# Tuning a nanobody against a Microcystis repeat protein

The target is a tetratricopeptide repeat protein from Microcystis, or possibly one domain of it: MSVWGKSSYSRYVRGKFSYNFRGEIYKRQKRYPEALQDYQKLLELDEKNLIAITNIGLIHYEQGDLNLASSQFQKSLEINPQSAENQLALAVTLYRQGNTGKAIKLAKSALKIDPEFSQVETLQKNLWGDKIIADARKLLSQL

The starting binder is a 113-residue nanobody: DVQLQASGGGSVQAGGSLRLSCVASQNIVRHFYMGWYRQVPGSQRERVALIYGGDIDYAGSVEGRFTISRDNAKNSIYLQMNNLKPEDSAVYYCRAFRLGDYWGQGTQVTVSS

Structure prediction before any mutation:
Amino acid sequence: MSVWGKSSYSRYVRGKFSYNFRGEIYKRQKRYPEALQDYQKLLELDEKNLIAITNIGLIHYEQGDLNLASSQFQKSLEINPQSAENQLALAVTLYRQGNTGKAIKLAKSALKIDPEFSQVETLQKNLWGDKIIADARKLLSQL
Amino acid sequence: DVQLQASGGGSVQAGGSLRLSCVASQNIVRHFYMGWYRQVPGSQRERVALIYGGDIDYAGSVEGRFTISRDNAKNSIYLQMNNLKPEDSAVYYCRAFRLGDYWGQGTQVTVSS
Repeated sequence: MSVWGKSSYSRYVRGKFSYNFRGEIYKRQKRYPEALQDYQKLLELDEKNLIAITNIGLIHYEQGDLNLASSQFQKSLEINPQSAENQLALAVTLYRQGNTGKAIKLAKSALKIDPEFSQVETLQKNLWGDKIIADARKLLSQL
Repeated sequence: DVQLQASGGGSVQAGGSLRLSCVASQNIVRHFYMGWYRQVPGSQRERVALIYGGDIDYAGSVEGRFTISRDNAKNSIYLQMNNLKPEDSAVYYCRAFRLGDYWGQGTQVTVSS
């Protein structure tokens, strides 16, 4: 057993919480480079961390980098296909890219998993940015 | 406004178990960092356990003995406390934080030798 048994594991988990929490603070402040740095450090600790991948996608969306946002949301869904949040985020991205038919299908799938995502309050509670919320409102109104 | 109601405290002998519950008045448990903290008079509140997403963090002094869990449908978190020791005696508070920072009123846990 290594000298870092439970103690090393506790530091690993605390590291993940710290990067996520600080990344969220930076994201709310629209300090996107700092937020991305913290989420990238979180991925170095846990390469399949859905929270980090989702938040990187949300940041790219707010920066107008729709292809990068789409890539992150697709990566999240490869890890967890049942993520209502990432299905809706990808649906909104597809909608913005002009793929309305696929966007509507995927948005309906997301709401089947978690109907609360039809409400803007839920998106706000998940710290979605202004651009993706505005586009989500438009997509959701067409369901 | 968000209110958190903690319950399940009580008196128990060393080696015993207790289960704490915390119910939120609004649908926030799945969206917030949720946790348990404890406080002995004269000291600062110390983190016992945190849960967010799929990650859980325990204080070293309780790891292996305490288990935090959540039930998103009931908008609740729980703390299963096993193999309790006198040094676990404290007021236990649940906390929800992210956009806001909310604390429950606390529930007393007393562990006698």

The site is mostly helical. Target residues F17, F21 and I51 offer hydrophobic surface beside polar N20 and acidic E24, while D114, E116 and K125 through L127 add a second patch. All three of the nanobody's binding loops (CDRs) make contact.

Every structure and binding outcome here is computed, and none has been measured. Numbering runs sequentially along each chain, without an antibody scheme.

## R to H at position 30

Let's talk about histidine in place of CDR1's R30, which forms salt bridges with target D114 and E116. Predicted binding hardly changes, so the starting design stays. H30 finds no steady partner, while binder L99 gains contact with target R28. The bridges appear dispensable here.

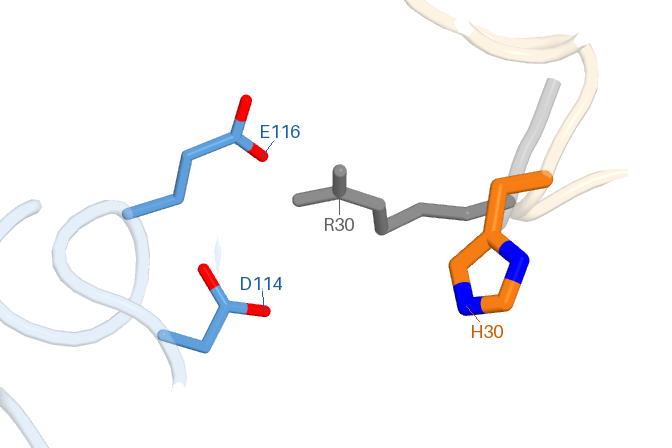
R to H at position 30, with the old side chain gray, the new one orange, and target D114 and E116 blue. Here and below, any dashes link polar atoms that lie close in one sampled model; the discussion ignores those that don't recur across predictions.

## Y to F at position 33, Y to L at position 52

Both binder tyrosines touch target F17 and hydrogen-bond to E24, and Y33 also bonds to target N20. Swapping in this pair leaves a weaker predicted binder. No reliable pose emerges, perhaps because both hydroxyls are gone, though neither change is isolated.

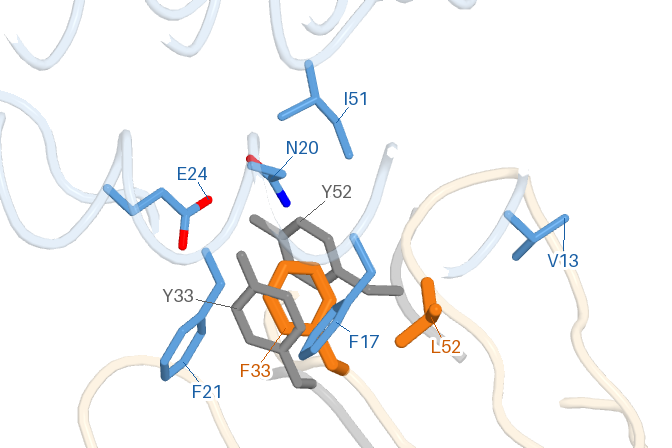
Y to F at position 33 and Y to L at position 52, near target F17, N20 and E24.

## G to D at position 53

CDR2's G53 only grazes target I51. Versus the running best, aspartate is predicted to bind about equally well, and glycine stays. D53 rests against I51 and binder L99 reaches target R28, apparently for little gain.

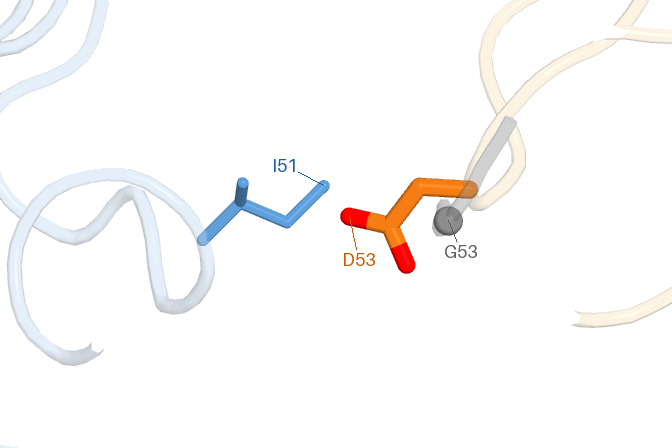
G to D at position 53, beside target I51.

## Y to N at position 33

Besides its hydrogen bonds, binder Y33 lies against target F17, F21 and E24. Against the running best, asparagine likely loses heavily on binding. The mutant has no dependable pose. Asparagine is polar, but probably too short to do tyrosine's job.

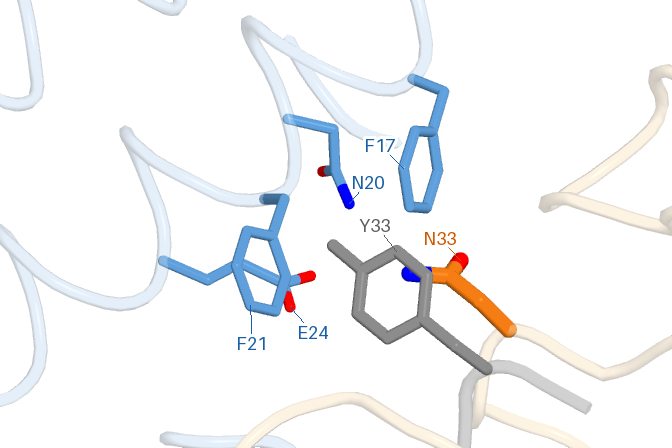
Y to N at position 33, among target F17, N20, F21 and E24.

## L to G at position 50

Let's talk about glycine replacing CDR2's L50, which leans on target F17. It badly hurts predicted binding, and the pose becomes uncertain. Glycine probably removes hydrophobic cover from F17 and may loosen the backbone.

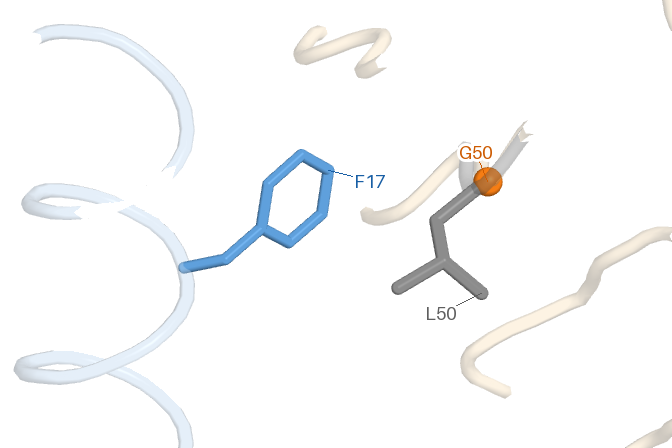
L to G at position 50, laid onto the earlier design's pose beside target F17.

## Y to F at position 52, D to E at position 57

In CDR2, Y52 touches target F17, N20 and I51 and bonds to E24, while D57 touches target V13, R14 and F17. Swapping in both changes yields a stronger predicted binder, the new running best.

F52 keeps F17 and I51, and E57 keeps only F17. Binder L99 gains target R28, and binder R47 no longer sits near the like-charged target R14. The hydroxyl at 52 seems unnecessary, but either change could be responsible for the gain.

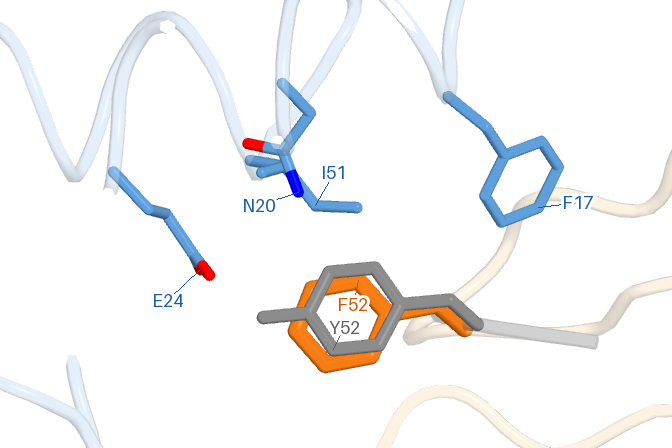
Y to F at position 52, with target F17, N20, E24 and I51.

## Y to L at position 33

Binder Y33 spans the target's F17 and F21 rings and polar N20 and E24. Versus the running best, leucine is predicted to bind far worse. No convincing pose appears, suggesting that hydrophobicity alone is insufficient here.

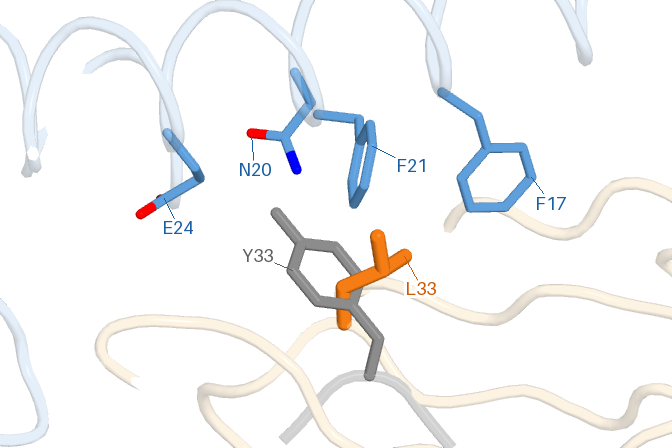
Y to L at position 33, facing target F17, N20, F21 and E24.

## I to F at position 56, R to M at position 98

Binder I56 brushes target F17. CDR3's R98 forms a salt bridge with target E24, bonds to K125's backbone and touches L127. Against the running best, this mutant likely loses on binding by a wide margin. Its placement is unresolved. Losing the positive charge is a plausible cause, though F56 may contribute.

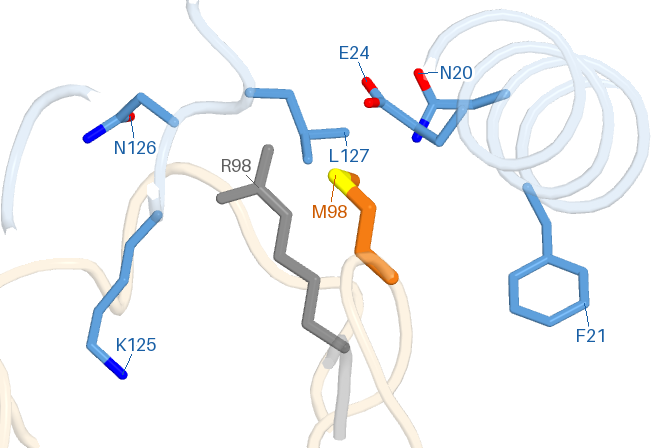
R to M at position 98, near target E24, K125 and L127.

## D to L at position 55

Let's talk about leucine replacing CDR2's D55, which forms a salt bridge with target K16, bonds to N49, touches F17 and sits near acidic D46. It helps predicted binding and is carried forward.

L55 nestles against target K16, F17, N20 and I51. Binder F52 and R98 add packing against target N20 and E24 respectively, while binder L99 loses target R28. Hydrophobic contact and relief from D46's repulsion probably outweigh the lost polar bonds.

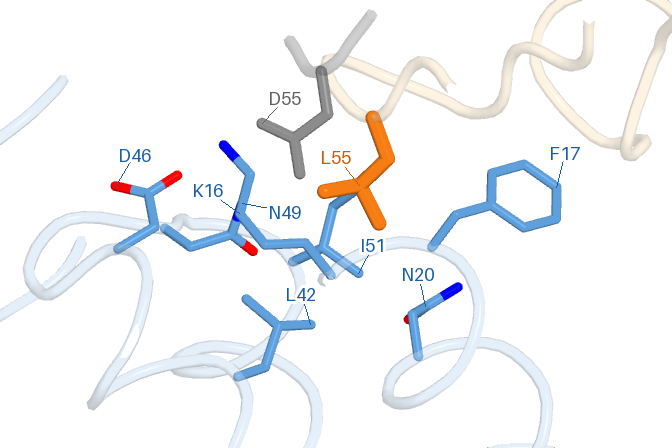
D to L at position 55, among target K16, F17, D46, N49 and I51.

## R to D at position 30, F to L at position 52

Binder R30 pairs with target D114 and E116, and binder F52 touches target F17, N20 and I51. Swapping in both changes leaves a much weaker predicted binder, without a trustworthy pose. D30 may repel the acidic pair, and leucine may fill the ring's space poorly, but their effects cannot be separated.

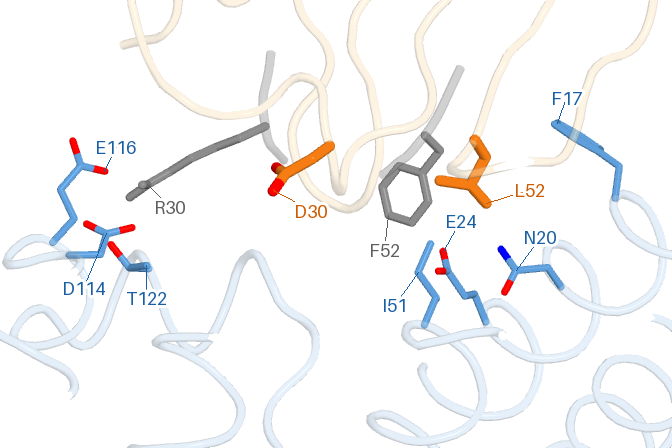
R to D at position 30 and F to L at position 52, with target F17, I51, D114 and E116.

## H to Y at position 31

CDR1's H31 rests on target K125 and hydrogen-bonds to N126. Versus the running best, tyrosine is predicted to bind better, so it is kept. Y31 lies against both residues and bonds to target E116. Its longer reach probably lets it combine packing with a new polar link.

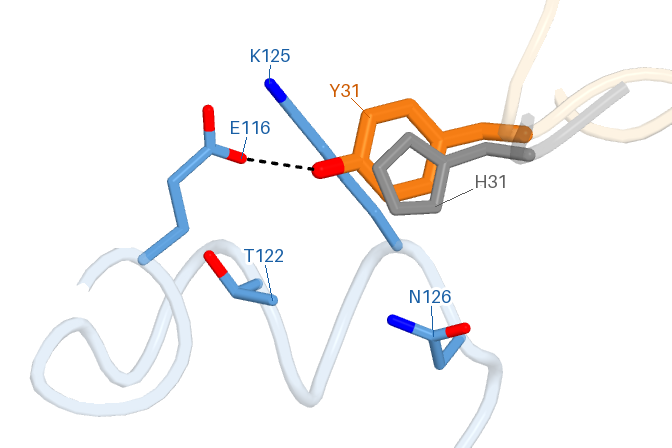
H to Y at position 31, beside target E116, K125 and N126.

## R to Y at position 98

Binder R98 links target E24, K125 and L127, while its backbone bonds to target R28. Against the running best, tyrosine likely loses badly on binding. No clear pose remains, plausibly because a neutral, rigid ring cannot replace the salt bridge.

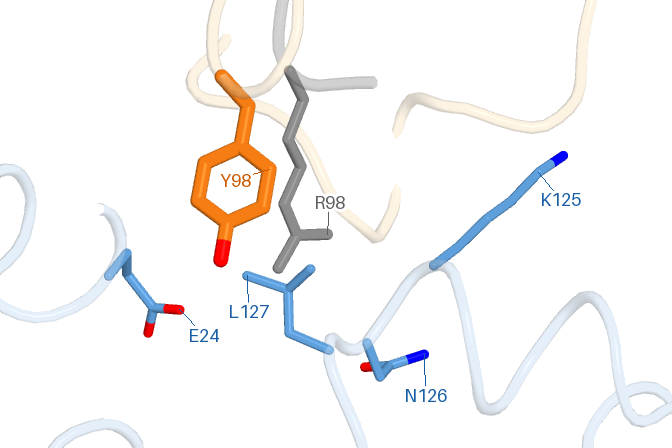
R to Y at position 98, near target E24, K125 and L127.

## Y to G at position 31, F to P at position 97

Let's talk about replacing two binder rings: Y31, which engages target E116, K125 and N126, and F97, which touches target F21. Glycine and proline together sharply hurt predicted binding, leaving the pose uncertain. Lost packing or altered loop shape at either position could explain it.

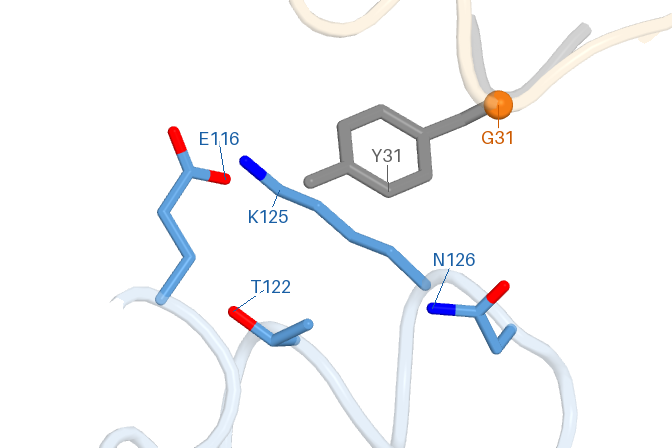
Y to G at position 31, laid onto the earlier design's pose near target E116, K125 and N126.

## Y to D at position 33

Binder Y33 covers target F17 and F21 and bonds to N20 and E24. Swapping in aspartate leaves a far weaker predicted binder with no reliable placement. It probably suffers both from losing the ring and from bringing negative charge near E24.

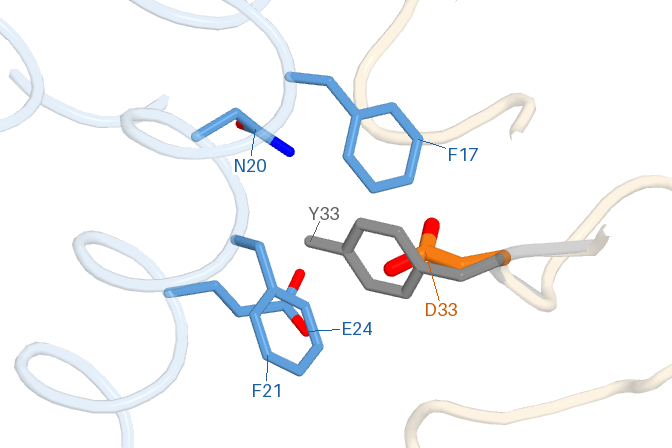
Y to D at position 33, laid onto the earlier design's pose by target F17, N20, F21 and E24.

## R to K at position 98

Binder R98 both lies against target E24 and pairs with its charge. Versus the running best, lysine is predicted to bind far worse. Yet K98 keeps the salt bridge and the links to target R28, K125 and L127, losing only the E24 packing. The contacts do not explain so large a drop, though arginine's broad, flat tip may matter.

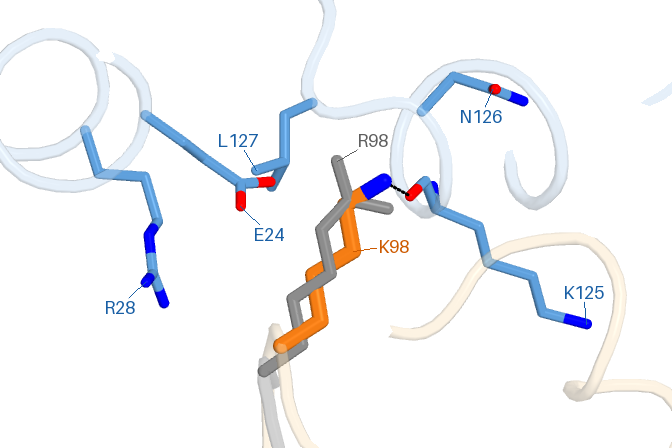
R to K at position 98, with target E24, R28, K125 and L127.

## L to G at position 50, F to S at position 52

Binder L50 and F52 both touch target F17, and F52 also meets target I51. Against the running best, this mutant likely loses heavily on binding. Its pose is unresolved, plausibly because two small residues leave the hydrophobic patch uncovered.

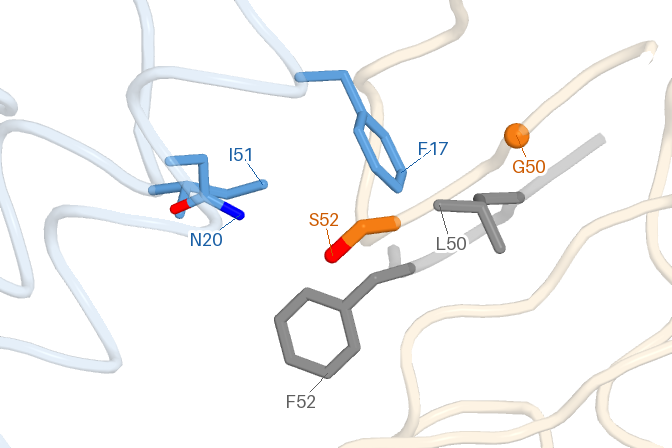
L to G at position 50 and F to S at position 52, near target F17, N20 and I51.

## L to G at position 50, revisited

Let's talk about glycine alone at binder position 50, where leucine still touches target F17. It hurts predicted binding, though less severely than before. G50 only skims target W4 and F17. The changes adopted since may help hold the binder in place.

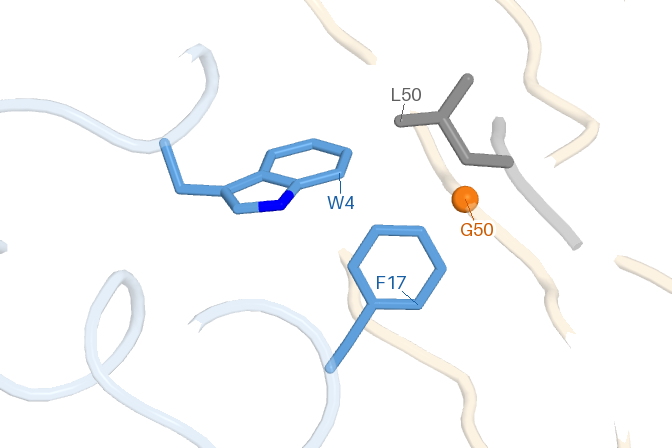
L to G at position 50, with target W4 and F17.

## L to F at position 55

Binder L55 contacts target K16, F17, N20 and I51. Swapping in phenylalanine leaves a weaker predicted binder. F55 keeps those partners and adds target L42 and N49, so the contacts offer no clear explanation. The larger ring may fit less comfortably.

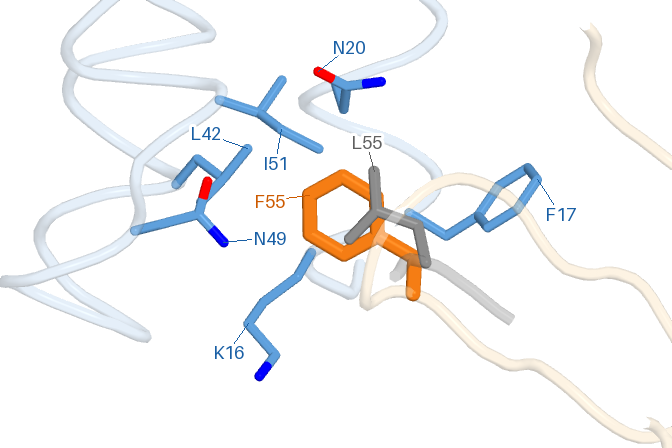
L to F at position 55, among target K16, F17, L42, N49 and I51.

## What this target wants

The overall best design is: DVQLQASGGGSVQAGGSLRLSCVASQNIVRYFYMGWYRQVPGSQRERVALIFGGLIEYAGSVEGRFTISRDNAKNSIYLQMNNLKPEDSAVYYCRAFRLGDYWGQGTQVTVSS

It carries H to Y at position 31, Y to F at 52, D to L at 55 and D to E at 57. Its interface is confidently modelled, and it is predicted to bind far better than the start.

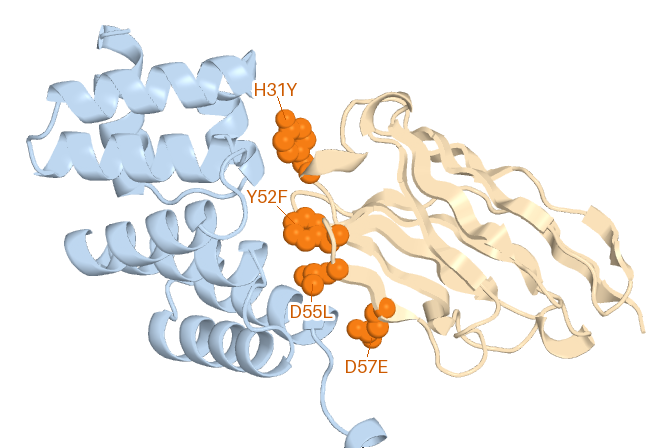
The final complex, with the target pale blue, the binder pale orange and the changed side chains as orange spheres.

The predictions favor a hydrophobic CDR2 face around target F17 and I51, built from L50, F52 and L55. E57 also touches F17, though its own contribution is untested. Around target E24, they favor tyrosine at binder position 33, offering both ring and hydroxyl, and arginine at 98, where charge alone is insufficient. Tyrosine at 31 suits target E116, K125 and N126, while binder F97 and L99 cover target F21 and L127.

Histidine at 30 and aspartate at 53 look tolerated. The predictions argue against smaller side chains at 33, replacing R98, glycine at 50, and either aspartate or a bulky phenylalanine at 55.